A tryptophan in a surface loop, with a proline, hydrophobic side chains and several basic residues nearby, marks the binding site on this target, a Mut7-C RNAse domain-containing protein from Mesoaciditogaceae.

Target sequence: MKRFLCDNTIGKLMKKLRLLGFDAQPFDEYRNNNDRILLTRSREKWQKWPGESFLIVSNNWRDQLKEVERRYSLIQEMRPFTRCVECNTLLADVKAEEVRDRIPERVFLTVKDFKICPNCKRIYWHGTHVENIMKNFEGVFDIDKFREFTKNF

Starting minibinder, 92 residues: MSSKRQKEYIEELKKLVKDMIIFSLSQYPDDKEAQKVLKKLLKRILKDGLTVEEIKEIKDEFANYMVDNHDREGHLHDLEEQWEIIKKEYNQ

Computed backbone of the complex, before any changes:
């Protein structure tokens, strides 16, 4: 699975990549991670990066994600809802009973599957709205590939 | 609808909105602006004597803040879905 560095010009894109399950870290000038793909809107960083880099042109996250999909075929590797969007850690399954006191009561009664970040302890669920969340990405991917991906969801 | 049932309806809507605000507070402990905004909404939803319309104003303000400042992870859809379910349970 491809791994990314994202600078401060594309912070929202970084969180979208994490939502799709990709390891995406903030760019740090003092740490060299040549095994990661640098995503940036900065021509200077793009030109100077010694590893793989990609210059993002668009200014909104949806079109930025289209650029990355076109170059790196994210749909082939993506595993949505497997990673903490805030700290980049892989999520663990957790039983609703274990988190009952931390979640809304009506969510506890209606949602089966919960995940927890073992690092920051954030709780995630995808309830009845997984299809709606994925629909926000429909225009990003090839329509036939996306339909095939969502059938296996 | 009876006075008892109307009071139960209001309390169910209040609890739903309160629970979602408390959950969101727990998800962003280091976000000072989020803590400030959400604690104000929490204080408002905890008041006695709220009408359904006042609870809806708080819900809508909460939802708009979360959409504008945090990407949705399905939480707002669950809030709106449960809001409509409660309305149906009480024939509203």
């Amino acid at each position: 699975m491809k791994r990314f560095l994202c600078d401060n010009t594309i912070g929202k894109l970084m969180k979208k990549l994490r939502l799709l399950g990709f390891d995406a870290q903030p760019f740090d000038e003092y740490r060299n991670n040549n095994d990661r793909i640098l995503l940036t809107r900065s021509r200077e960083k793009w030109q100077k990066w010694p590893g793989e880099s990609f210059l993002i042109v668009s200014n909104n996250w949806r079109d930025q994600l289209k650029e990355v999909e076109r170059r790196y075929s994210l749909i082939q590797e993506m595993r949505p809802f497997t990673r903490c969007v805030e700290c980049n850690t892989l999520l663990a399954d957790v039983k609703a009973e274990e988190v009952r006191d931390r979640i809304p009561e009506r969510v506890f009664l209606t949602v089966k599957d919960f995940k927890i970040c073992p690092n920051c302890k954030r709780i995630y669920w995808h309830g009845t709205h997984v299809e709606n969340i994925m629909k926000n990405f429909e225009g990003v991917f090839d329509i036939d590939k996306f339909r095939e991906f969502t059938k296996n969801f | 609808m009876s006075s008892k049932r109307q009071k139960e309806y209001i309390e169910e809507l209040k609890k739903l909105v309160k629970d979602m605000i408390i959950f969101s507070l727990s998800q962003y402990p280091d976000d000072k602006e989020a803590q400030k905004v959400l604690k104000k909404l929490l204080k408002r939803i905890l008041k006695d004597g709220l009408t359904v319309e006042e609870i809806k104003e708080i819900k809508d303000e909460f939802a708009n803040y979360m959409v504008d400042n945090h990407d949705r992870e399905g939480h707002l859809h669950d809030l709106e879905e449960q809001w409509e379910i409660i309305k149906k349970e009480y024939n509203q």

All structures and binding effects here are computed, not measured. Each variant is built on the current lead, initially the starting design, and compared with it.

## Variant 1

Gln27Ser with Glu73Arg has essentially no predicted effect on binding, so neither is kept. In binder helix 1, Ser27 retains a backbone hydrogen bond to target Arg122 but loses glutamine's bond to the target's Ile123 backbone. In helix 4, Arg73 newly packs and hydrogen-bonds with target Asn136. Gain and loss may cancel.

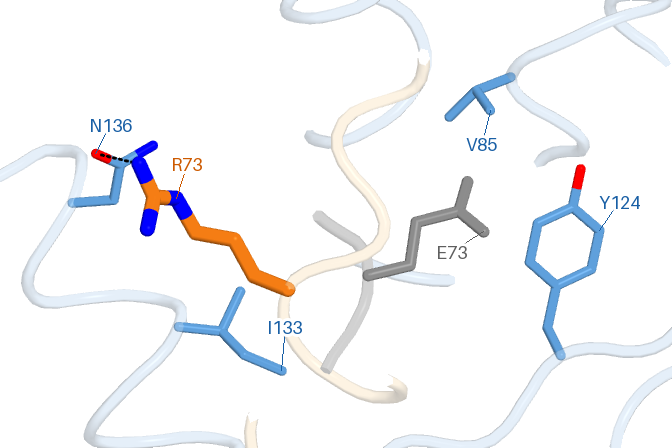
Glu73Arg, with the old side chain gray, the new one orange, and target Val85, Tyr124, Ile133 and Asn136 blue. Throughout, dashed lines are the polar contacts of just the one model drawn; only those that persist from model to model count as bonds in the text.

## Variant 2

Next come Asp71Trp and Glu81Thr. Predicted affinity is maintained, and the lead stands. Binder loop position 71 gives up salt bridges to target Lys12 and Lys16, while position 81 in helix 4 loses its hydrogen bond to target His129. Neither replacement finds a steady partner, so these polar contacts appear dispensable.

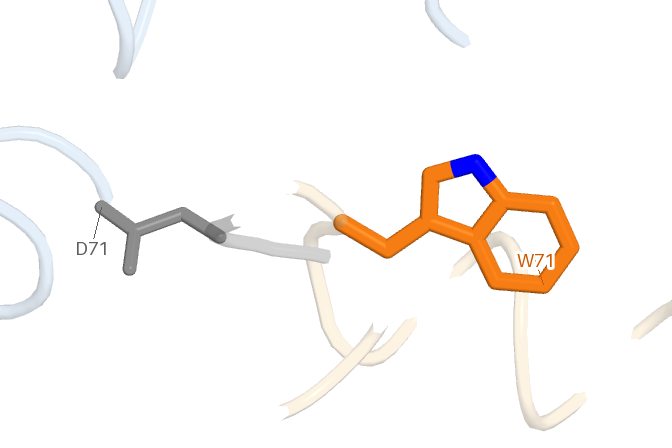
Asp71Trp, with the old binder overlaid on the new pose and no target residue near enough to draw.

## Variant 3

Following Phe23Arg and Glu81Asp, modelled affinity decreases sharply, and both are dropped. Phe23, in helix 1, nestles against target Ile103, Pro104, Ile123 and Trp125. Arginine hydrogen-bonds to the Ile123 backbone but packs against neither isoleucine. The binder shifts, and Asp81 bonds to target Thr128, His129 and Asn132. Placing a charge in a hydrophobic patch is the likelier cost.

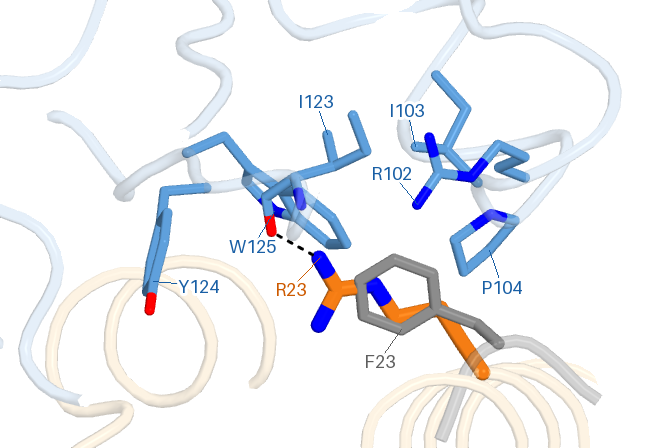
Phe23Arg beside target Ile103, Pro104, Ile123 and Trp125.

## Variant 4

With Asp68Glu and His75Phe, interaction with the target is expected to be favored, and this becomes the current lead. The longer Glu68 reaches from helix 3 to form a salt bridge with target Lys12. In helix 4, Phe75 rests against target Trp125 as histidine does, but with a less polar ring. Binder Tyr28 and Arg72 also gain contacts with target Arg122 and Ile123, respectively. Either substitution could be responsible.

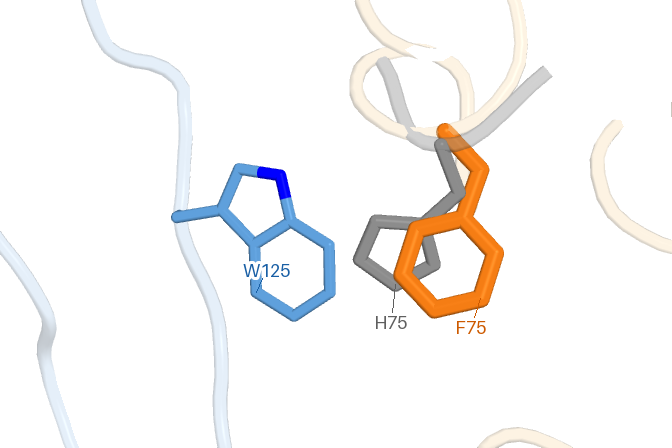
His75Phe beside target Trp125.

## Variant 5

For Glu12Asp with Glu68Gly, computed binding is steady, so the lead keeps both glutamates. Shortening position 12 in helix 1 removes a salt bridge to target Arg106, and Gly68 forfeits the bridge to target Lys12. Neither seems essential, perhaps because water competes well for surface charges.

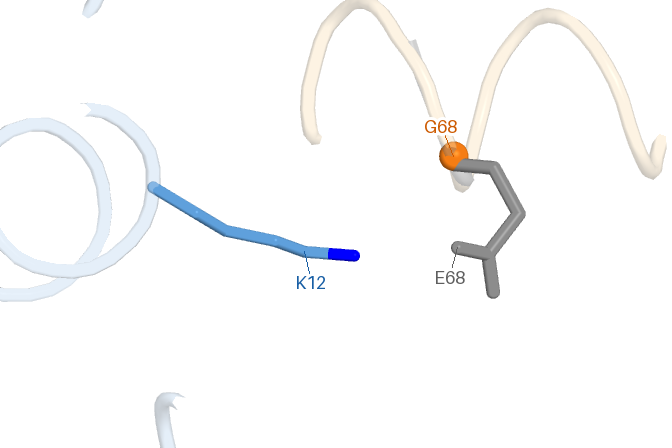
Glu68Gly beside target Lys12.

## Variant 6

The Asp19Trp and Gln27Asp variant is predicted to bind far less tightly than the current lead and is set aside. In the lead's helix 1, Asp19 lies against target Pro104, and Gln27 hydrogen-bonds to target Arg122 and Ile123. The variant cannot be placed reliably on the target, so its contacts offer no explanation.

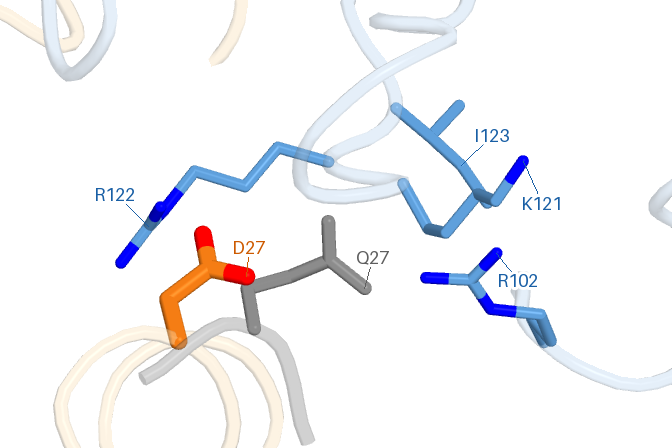
Gln27Asp with target Arg102, Lys121, Arg122 and Ile123.

## Variant 7

Gln27Leu with His70Phe is computed to be unfavorable, and the lead stands. Leu27 packs against target Arg122, but its nonpolar side chain cannot hydrogen-bond to the target's Ile123 backbone. Binder Phe23 and Arg72 lose their hold on Ile123 too. Position 70, in helix 3, gives up only a glancing contact with target Val85 and Glu86, so loosening along the Ile123 strand seems the likelier cause.

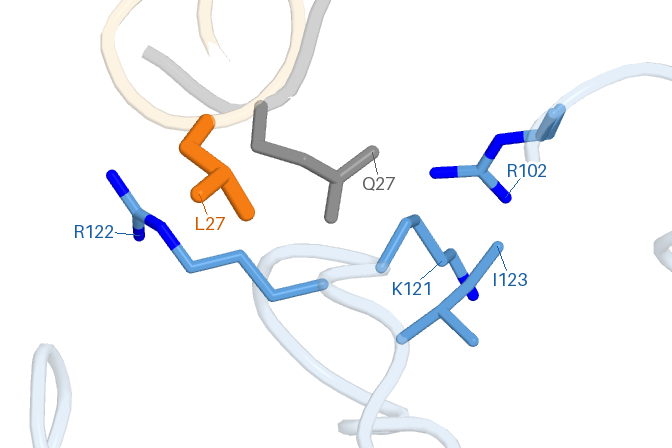
Gln27Leu with target Arg102, Lys121, Arg122 and Ile123.

## Variant 8

Here the substitutions are Phe23Met, Tyr28Glu and Arg72Tyr. Predicted affinity worsens greatly, and none is kept. Met23 touches target Arg102, Pro104 and Trp125 but misses Ile103 and Ile123. In the binder's loops, Glu28 trades packing against target Glu86 and Arg122 for a salt bridge to Arg122, while Tyr72 stays against target Tyr124 without bonding to the Ile123 backbone. These losses may add up.

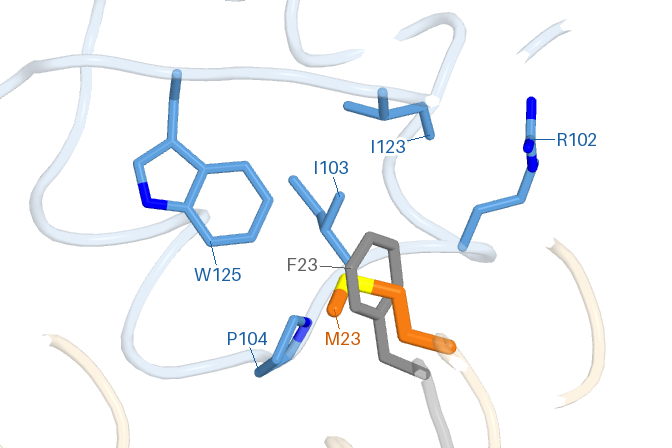
Phe23Met among target Arg102, Ile103, Pro104, Ile123 and Trp125.

## Variant 9

Following Gln27Ala and Arg72Gln, expected affinity falls far below that of the current lead, which stays. Both positions lose their hydrogen bonds to the target's Ile123 backbone, and Gln72 also leaves target Tyr124. The shorter side chains probably cannot reach the strand, whose exposed backbone suits long, polar partners.

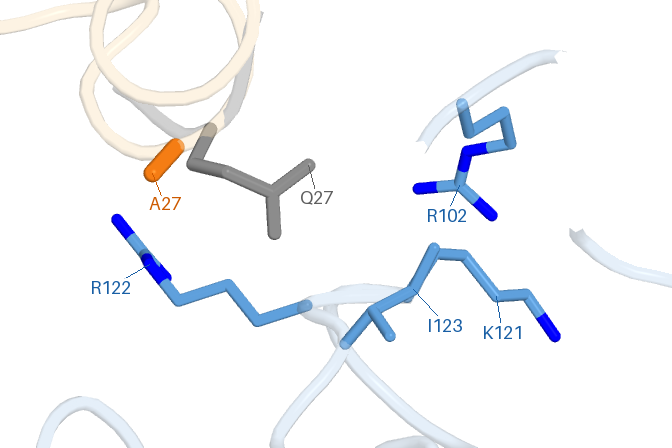
Gln27Ala with target Arg102, Lys121, Arg122 and Ile123.

## Variant 10

With Glu12Asn and Phe75Trp, the modelled interaction is disfavored, and both are discarded. Asn12 loses the salt bridge to target Arg106, a loss tolerated in variant 5. Trp75 still meets target Trp125, but binder Arg72 leaves target Ile123 and Tyr124, and binder Tyr28 leaves target Arg122. The larger ring may disturb the surrounding fit.

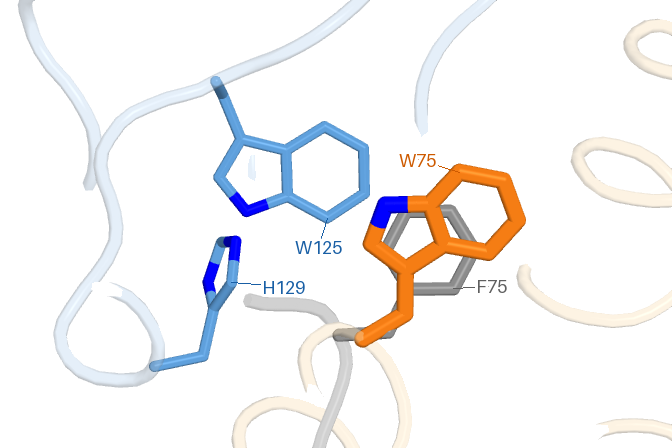
Phe75Trp beside target Trp125 and His129.

## Variant 11

For Asp78Asn, Ile86Asp and Glu89Val, predicted binding is higher, and all three helix 4 substitutions enter the current lead. Asp86 replaces nonpolar packing against target Arg106 with a salt bridge, while Val89 gives up the bridge from its position. Asn78 keeps a hydrogen bond to target Trp125 and adds packing there. The acid may be better placed at 86, although no variant isolates that effect.

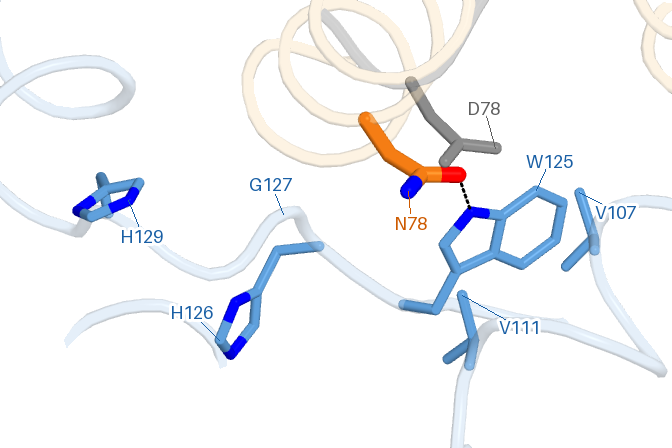
Asp78Asn with target Val107, Val111, Trp125 and His129.

## Variant 12

The Gln27Phe, Val67Ala and Asp86Asn variant is expected to bind far less tightly than the current lead and is dropped. It removes the amide that bonds to target Ile123 and the charge that pairs with target Arg106. The lead's Val67, in helix 3, only grazes target Lys16 and Asn136. With no dependable model of the new complex, the cause remains open.

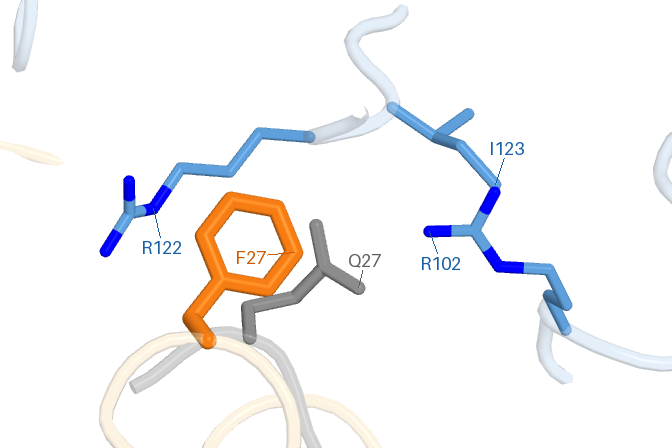
Gln27Phe with target Arg102, Arg122 and Ile123.

## Variant 13

Glu73Met with Glu81Pro is predicted to be strongly unfavorable, leaving the lead unchanged. Met73 lies against target Leu19 and Phe81 but lacks glutamate's salt bridge to target Lys16 and hydrogen bond to Asn136. Binder Pro81 loses contacts with target Gly127 and Thr128. Proline has no backbone amide hydrogen and may distort helix 4, which would fit the tolerance of threonine here in variant 2.

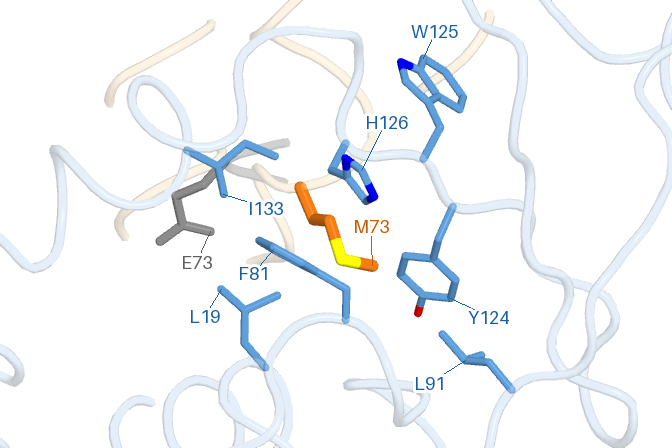
Glu73Met with target Leu19, Phe81, Tyr124 and Ile133.

## Variant 14

Now consider Val67Ile with Arg72Met. Computed affinity worsens, so neither carries forward. Ile67 gains a backbone hydrogen bond to target Lys16. Met72 preserves packing against target Tyr124 but cannot donate arginine's hydrogen bond to the Ile123 backbone. Every replacement tried at 72 loses this bond, suggesting that it matters, though each comes with other substitutions.

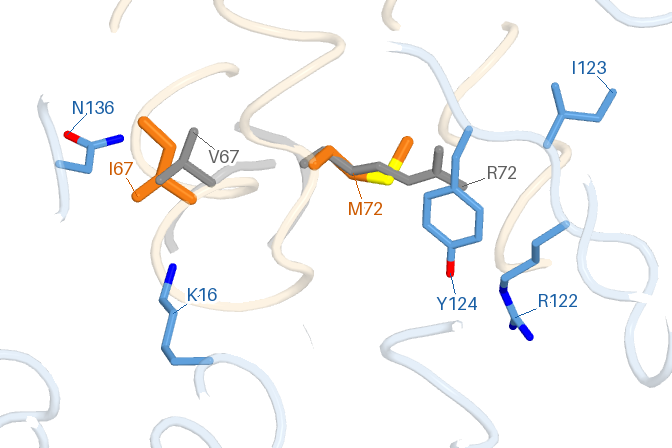
Arg72Met and Val67Ile with target Lys16, Arg122, Ile123, Tyr124 and Asn136.

## Variant 15

Following Glu73Tyr and Phe75Gln, predicted affinity increases, and both join the current lead. Tyr73 gives up the salt bridge to target Lys16 and spreads across target Leu19, Ile133 and Asn136. Its ring plausibly suits this partly hydrophobic surface better than a carboxylate does. Gln75 still rests against target Trp125, so that contact needs no aromatic partner. The two contributions cannot be separated.

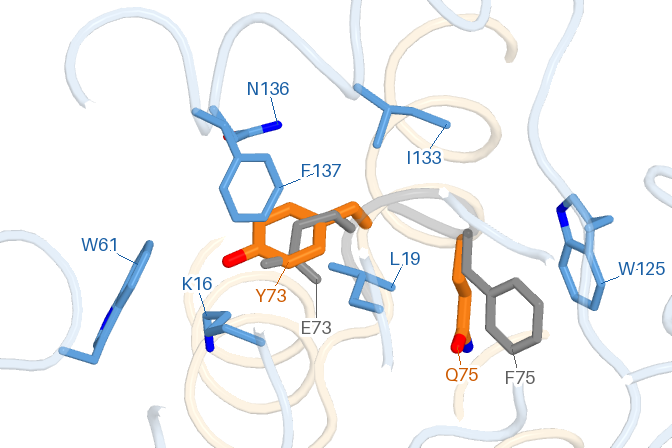
Glu73Tyr and Phe75Gln with target Lys16, Leu19, Trp125, Ile133 and Asn136.

## What the target wants

Variant 15 is the best design overall, with predicted binding far better than the start's. It carries Asp68Glu, Glu73Tyr, His75Gln (by way of phenylalanine), Asp78Asn, Ile86Asp and Glu89Val.

Final sequence: MSSKRQKEYIEELKKLVKDMIIFSLSQYPDDKEAQKVLKKLLKRILKDGLTVEEIKEIKDEFANYMVENHDRYGQLHNLEEQWEIDKKVYNQ

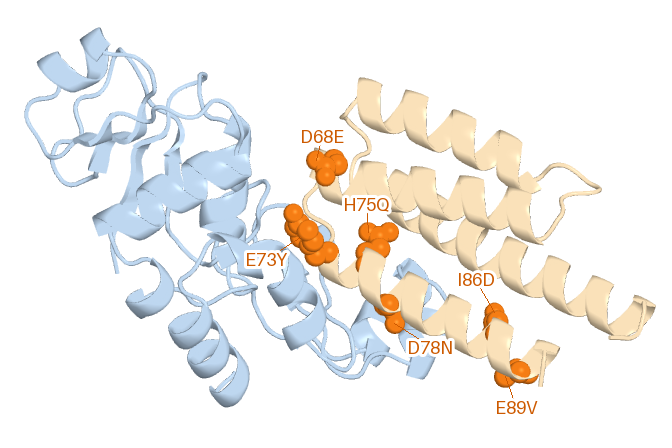
The whole final complex, with the target pale blue, the binder pale orange and side chains that differ from the start as orange spheres.

Because substitutions come in groups, the preference at each position is an inference. The predictions favor phenylalanine at binder position 23, covering target Ile103, Pro104, Ile123 and Trp125, together with long hydrogen-bonding side chains, Gln27 and Arg72, that reach the target's Ile123 backbone. In helix 4 they favor tyrosine at 73 against target Leu19 and Ile133, glutamine or phenylalanine at 75 against target Trp125, and an acid at 86 facing target Arg106.

The predictions argue against arginine or methionine at binder position 23, tryptophan at 75, proline at 81, and replacing Arg72 or Gln27, although Ser27 is tolerated alongside Arg73. The salt bridges from binder positions 12, 68 and 71 appear more negotiable.